Designing a minibinder for a DUF4031 protein

An arginine stands out on a helix of the target, a DUF4031 domain-containing protein from Nocardioidaceae, where it meets both acidic and nonpolar side chains of a 63-residue helical minibinder. All structures and outcomes here come from computation, not experiment.

Target: MIYIDDMQRPAQVGPVEGVWSHLLSDLPGEAGTAELLAFAERLGIDARWIQNAGTATEHFDVREPTRQRALALGATPVRYGREVAAITMAKRSALP

Starting binder: MSREEVIDEIVEILWEELINELKTKEEFEKFFSKLKKESKNLFSKISKKDEQEIHDMFESYFN

Folding the sequences together gives this model.
């Protein structure tokens, strides 16, 4: 399942200023990476911007307009903080 | 801030550090100790049990 959090923090990520949140999969391993990359492609995000690939913290940083498109495409909203942490820890416990 | 909001704030700080900087259990323990010293006002608003649960949650990432 693809999740989009509500961090919504003003920041500059590389050369890009915006209001940023995180896009992540709850699936561990290669299945999660594939799911996340497929969803990012639908959003028009270049795959090379993936962060922490292959780990339980694997994610994309997304600006607010992209977050709204992710929601429209069926990403599940989650609270930044304990909900994202719970997803992360469950993914980690399922990895070797 | 309520107890739940304080827990959320501490967890947000730890998760952000986890995705950006922390690579080892030793680095986590050092950061957690530093966070307790620098944010005594936050940690004073939760129980010792709450603190231990947060610590154990994040420590498990490095097991």
């Amino acid at each position: 399942m693809i999740y989009i959090d509500d961090m919504q923090r003003p920041a500059q990520v590389g050369p890009v200023e915006g209001v940023w949140s995180h896009l992540l999969s709850d699936l561990p391993g290669e299945a999660g990476t594939a799911e996340l990359l497929a969803f990012a492609e639908r959003l028009g995000i270049d795959a090379r911007w993936i962060q922490n690939a292959g780990t339980a913290t694997e994610h994309f940083d997304v600006r607010e307009p992209t977050r709204q498109r992710a929601l429209a495409l069926g990403a599940t909203p989650v609270r930044y903080g304990r909900e994202v942490a719970a997803i992360t820890m469950a993914k980690r416990s399922a990895l070797p | 801030m309520s107890r739940e909001e304080v827990i959320d704030e501490i967890v947000e700080i730890l998760w952000e550090e986890l995705i950006n900087e922390l690579k080892t259990k030793e680095e986590f323990e050092k950061f957690f100790s530093k966070l307790k010293k620098e944010s005594k006002n936050l940690f004073s608003k939760i129980s010792k049990k709450d603190e231990q649960e947060i610590h154990d949650m994040f420590e498990s990432y490095f097991n």

Each step changes one binder residue in the parent, the best design so far.

Q: Tyr61, on binder helix 4, rests against target Thr57, Thr88, Met89 and Arg92, with a backbone hydrogen bond to Arg92. Would Tyr61Ala give a stronger or weaker binder?

A: Much weaker, as predicted, with no reliable bound arrangement. A methyl group probably cannot replace the ring's broad packing.

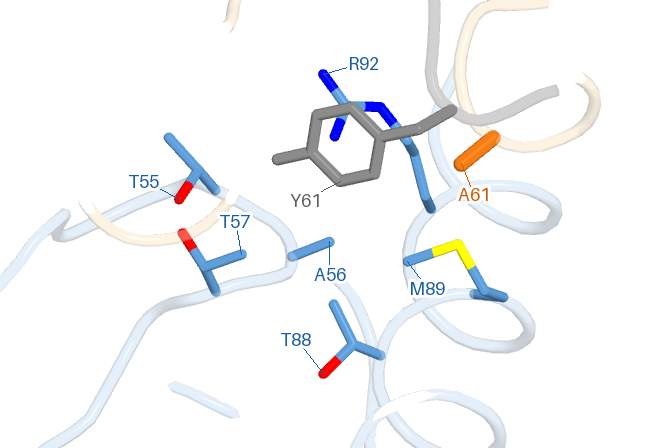
Tyr61Ala, old side chain gray and new orange, with target residues including Thr57, Met89 and Arg92 in blue. Dashes in these pictures mark polar contacts in a single prediction; the text goes by what most predictions agree on, which may be fewer bonds.

Q: Does Tyr61Glu, putting an acid among those same target residues, strengthen or weaken the complex?

A: It greatly weakens the modelled complex, leaving the binder's placement uncertain. A carboxylate seems a poor substitute for an aromatic surface.

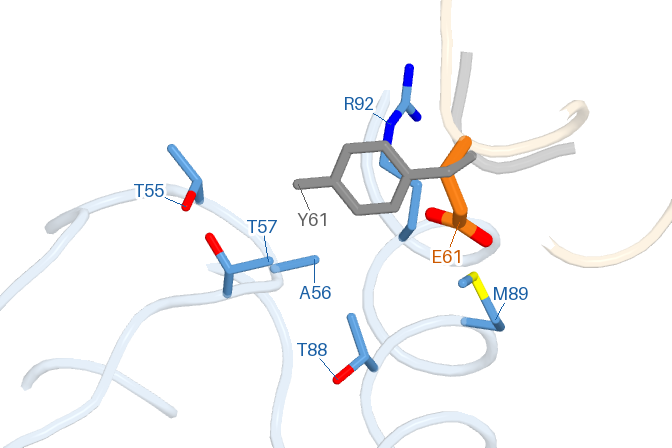
Tyr61Glu overlaid on the parent's pose, near target Thr88, Met89 and Arg92.

Q: Ile19, on binder helix 1, touches target Thr57 and His59 and makes a backbone hydrogen bond to Asn52. Is binding lower or higher after Ile19Glu?

A: Predicted binding is far lower, and no clear pose emerges. Partly burying a charge here is probably costly.

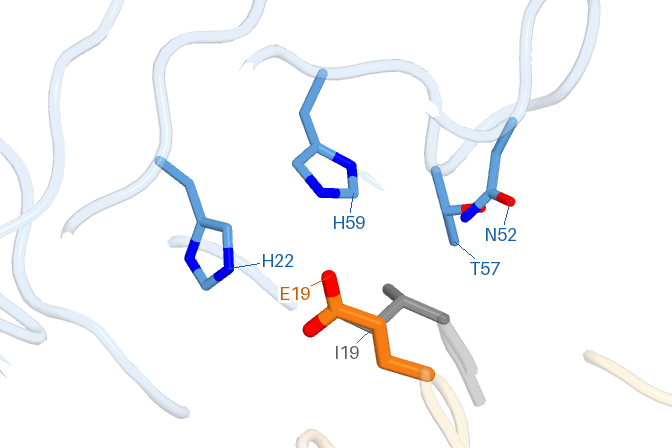
Ile19Glu near target Asn52, Thr57 and His59.

Q: Trp15, on binder helix 1, lies against target His22, Tyr80, Val84 and Ala85 and hydrogen-bonds to Thr88. Would Trp15Tyr make the binder stronger or weaker?

A: Much stronger in the prediction, and it becomes the parent. Tyr15 keeps the hydrogen bond and packs against Tyr80, Val84, Ala85 and Thr88, while binder Ile19 takes over the His22 contact. The smaller ring may let the helix seat better.

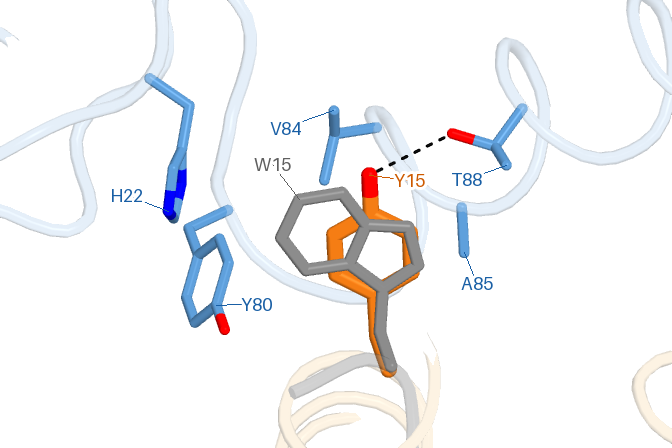
Trp15Tyr among target His22, Tyr80, Val84, Ala85 and Thr88.

Q: Binder Ile19 now meets target His22, Thr57 and Asn52. Does Ile19Gln strengthen or weaken the complex?

A: It weakens the predicted complex sharply. Gln19 keeps the Asn52 backbone bond and touches and hydrogen-bonds to His59, but leaves His22 and Thr57; binder Leu18 also loses Thr57. The new bond apparently cannot repay the lost nonpolar packing.

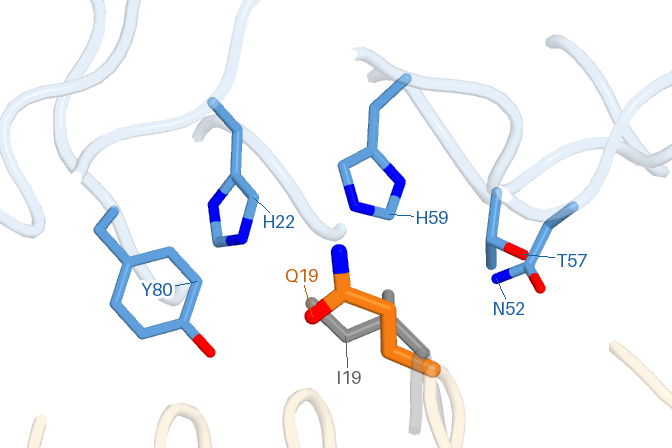
Ile19Gln near target His22, Asn52, Thr57 and His59.

Q: Glu4, early in binder helix 1, forms a salt bridge and a backbone hydrogen bond with target Arg82. Is binding lower or higher after Glu4Ile?

A: Far lower, by calculation. Ile4 only grazes Arg82, so the lost charge pairing is the likely cause.

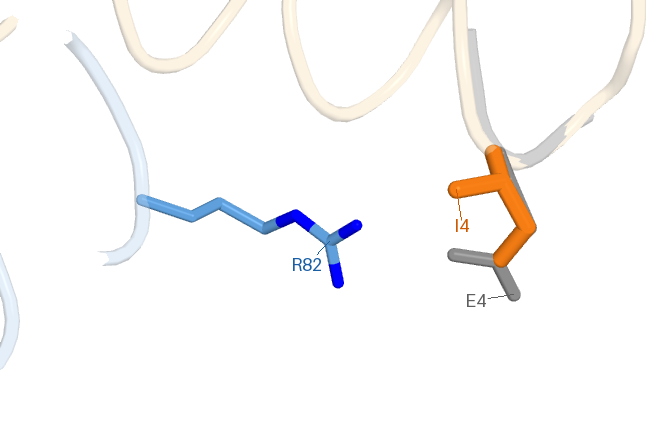
Glu4Ile beside target Arg82.

Q: Binder Tyr15 sits against target Tyr80, Val84, Ala85 and Thr88. Would you expect a stronger or weaker binder from Tyr15Gln?

A: The prediction is much weaker, without a dependable pose. Glutamine can hydrogen-bond, but this hollow seems to need a ring.

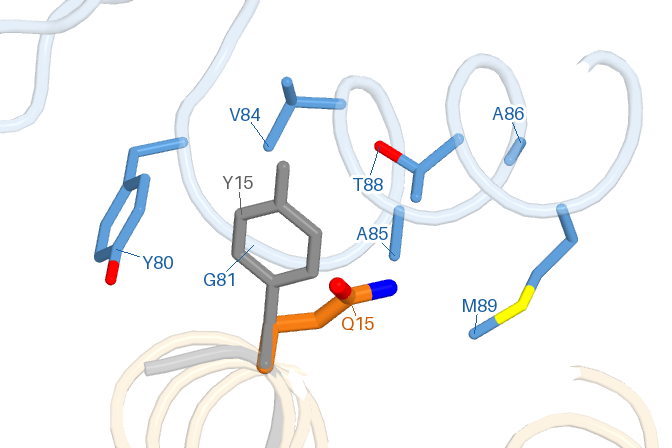
Tyr15Gln overlaid on the parent's pose, near target Tyr80, Val84 and Thr88.

Q: Leu18, on binder helix 1, leans on target Thr57. Does Leu18Pro strengthen or weaken the complex?

A: It severely weakens the computed complex, whose geometry becomes uncertain. Proline lacks a backbone amide hydrogen and probably distorts the helix, besides removing leucine's packing.

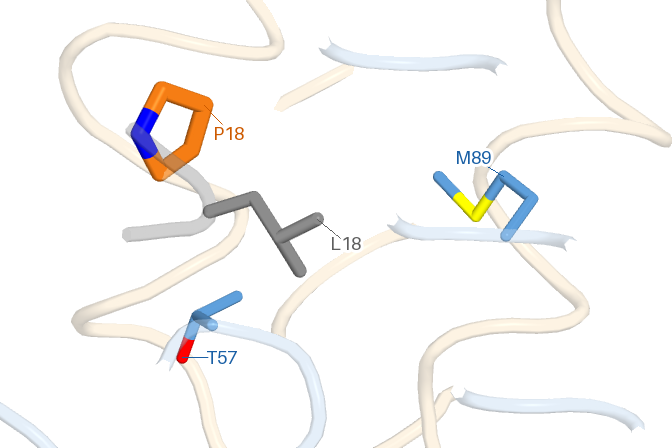
Leu18Pro overlaid on the parent's pose, near target Thr57 and Met89.

Q: Tyr61His places a different ring against target Thr57, Thr88, Met89 and Arg92. Is binding lower or higher?

A: Modelled binding is far lower, with no trustworthy placement. Histidine is aromatic, but perhaps too small and polar.

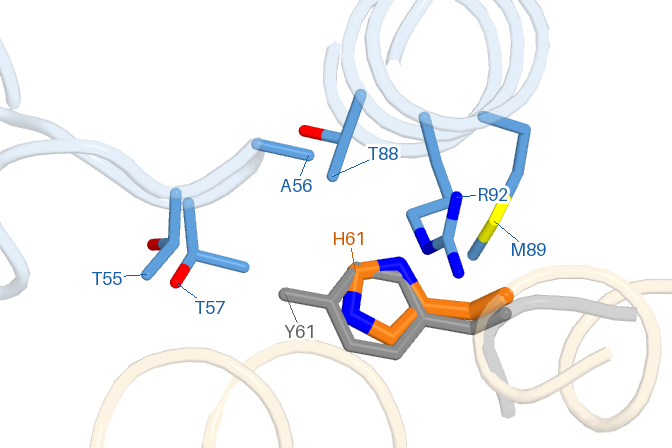
Tyr61His near target Thr57, Met89 and Arg92.

Q: Glu21, in a binder loop, has no lasting contact with the target. Would Glu21Ser give a stronger or weaker binder?

A: Stronger, as computed, and the change is kept. Ser21 makes no steady contact either, but binder Tyr61 now also reaches target Ala56. The effect appears indirect, and the contacts do not establish its cause.

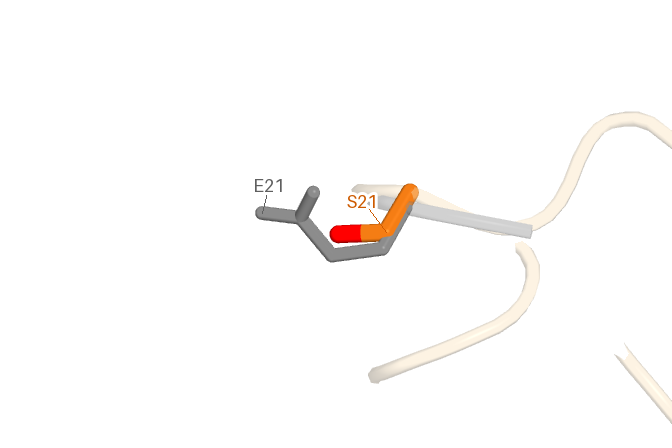
Glu21Ser, with no target residue close enough to draw.

Q: Binder Tyr61 now spans target Ala56, Thr57, Thr88, Met89 and Arg92. Does Tyr61Lys strengthen or weaken the complex?

A: It is predicted to weaken it greatly, leaving the pose unresolved. Lysine lacks a flat face, and Arg92 may repel it.

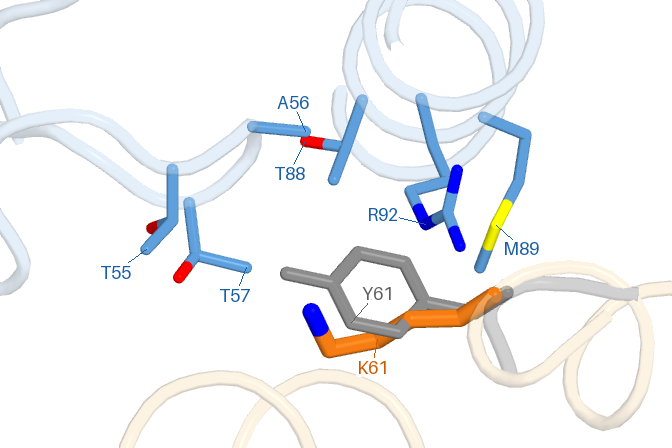
Tyr61Lys overlaid on the parent's pose, near target Ala56, Met89 and Arg92.

Q: Is binding lower or higher when Tyr61Glu replaces that same ring in the parent carrying Ser21?

A: Again far lower in the model, with no settled pose. Any attraction to target Arg92 apparently fails to offset losing the ring.

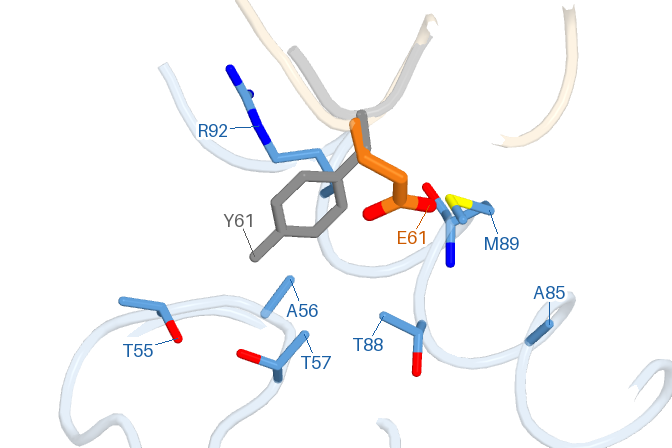
Tyr61Glu overlaid on the parent's pose, near target Ala85, Met89 and Arg92.

Q: His55, on binder helix 4, has no regular partner on the target. Would His55Tyr make the binder stronger or weaker?

A: Neither; predicted binding is comparable, and the parent stays. Tyr55 finds no steady partner either, which probably explains the tie.

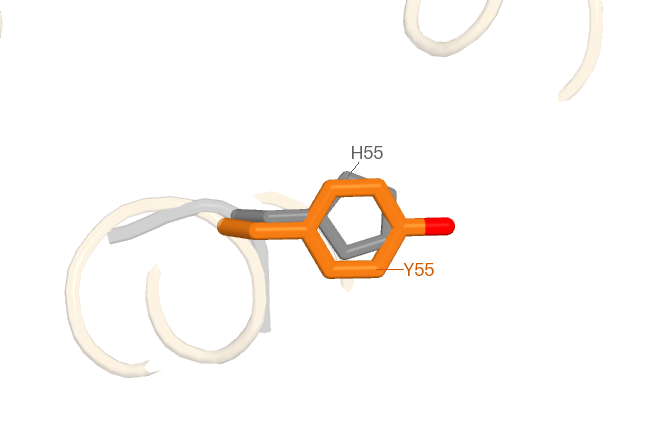
His55Tyr, with no target residue near enough to show.

Q: Glu12, on binder helix 1, rests on target Tyr80. Does Glu12Gly strengthen or weaken the complex?

A: It strengthens the modelled complex and is carried forward. Gly12 makes a backbone hydrogen bond to Tyr80. Binder Asp8 gains contact with target Gly81 and a hydrogen bond to the Arg82 backbone, while binder Ile19 reaches target His59. Glycine usually destabilizes helices, but removing the side chain may allow a closer approach.

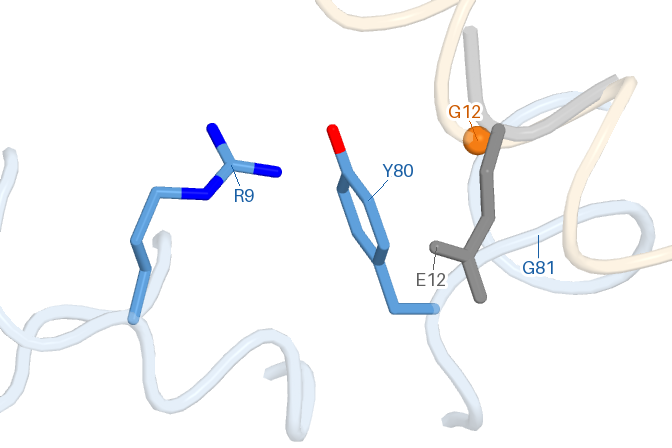
Glu12Gly near target Arg9, Tyr80 and Gly81.

Q: Binder Glu4 still pairs with target Arg82. Is binding lower or higher after Glu4Gln?

A: Computed binding is far lower. Gln4 touches Arg82 without the salt bridge or backbone bond, and binder Asp8 loses target Gly81. Since glutamine nearly matches glutamate in shape, charge seems to be what matters.

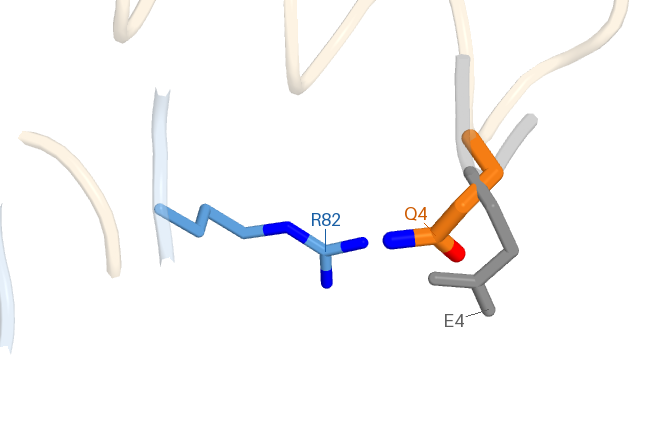
Glu4Gln beside target Arg82.

Q: Glu16, on binder helix 1, forms a salt bridge with target Arg9. Would Glu16Asp give a stronger or weaker binder?

A: Neither; the prediction is about the same, so Glu16 stays. Asp16 keeps the bridge, suggesting that either length of acid serves.

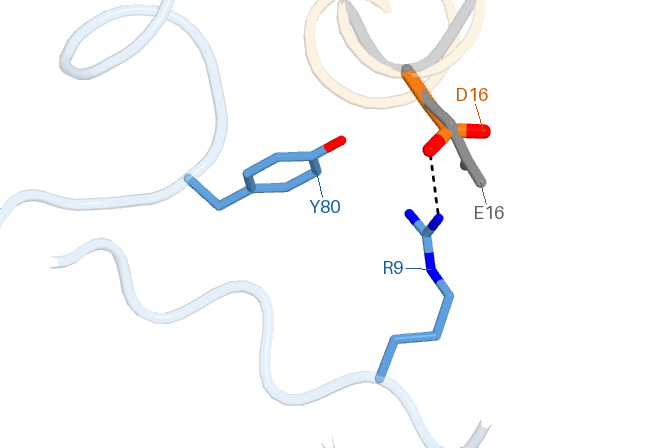
Glu16Asp near target Arg9 and Tyr80.

Q: Does Leu18Tyr, enlarging the side chain that meets target Thr57, strengthen or weaken the complex?

A: It greatly weakens the predicted complex, and no convincing pose is found. The bulky ring may crowd a space that leucine fits.

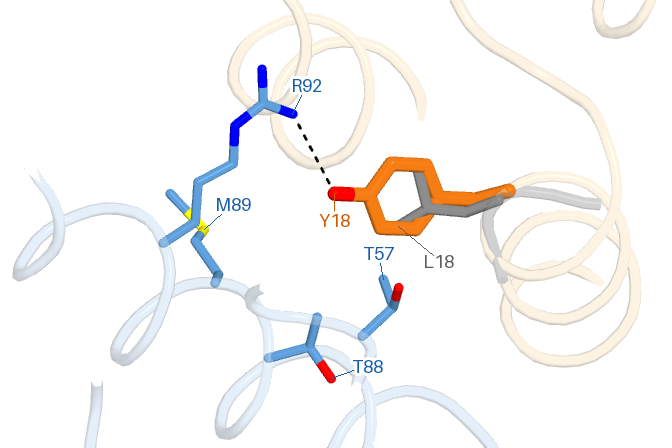
Leu18Tyr near target Thr57, Thr88, Met89 and Arg92.

Q: Asp8, on binder helix 1, touches target Gly81 and holds Arg82 by a salt bridge and a hydrogen bond to its backbone. Is binding lower or higher after Asp8Leu?

A: Expected binding is far lower, and the placement is doubtful. Leucine can make neither polar interaction, which likely explains the drop.

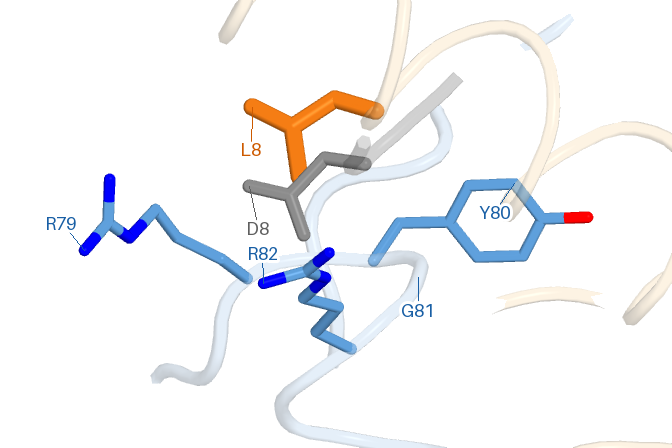
Asp8Leu near target Tyr80, Gly81 and Arg82.

The best design of the series carries Glu12Gly/Trp15Tyr/Glu21Ser and is predicted to bind far better than the start.

Final binder: MSREEVIDEIVGILYEELINSLKTKEEFEKFFSKLKKESKNLFSKISKKDEQEIHDMFESYFN

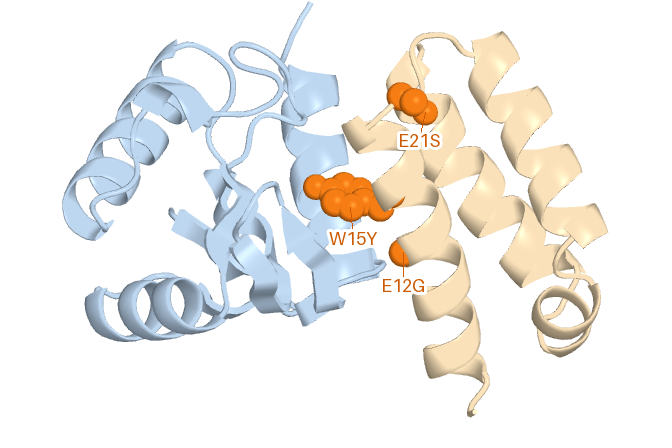
The final complex, target pale blue and binder pale orange, with side chains that differ from the start as orange spheres.

Q: What does this target want from a binder?

A: The predictions favor acids facing its arginines: binder Glu4 and Asp8 at target Arg82, and either acid at binder position 16 for target Arg9. Along the same binder helix, they prefer glycine to glutamate at 12, tyrosine to tryptophan or glutamine at 15, and the branched, nonpolar Leu18 and Ile19 beside target Thr57. On binder helix 4, they favor the broad ring of Tyr61, with the untested Met57 and Phe58 also covering target Met89. Serine at binder position 21 seems to help indirectly.

They argue against removing the charge at binder positions 4 or 8, putting proline or a bulky ring at 18, making 19 polar, or trading Tyr61 for a smaller or charged residue.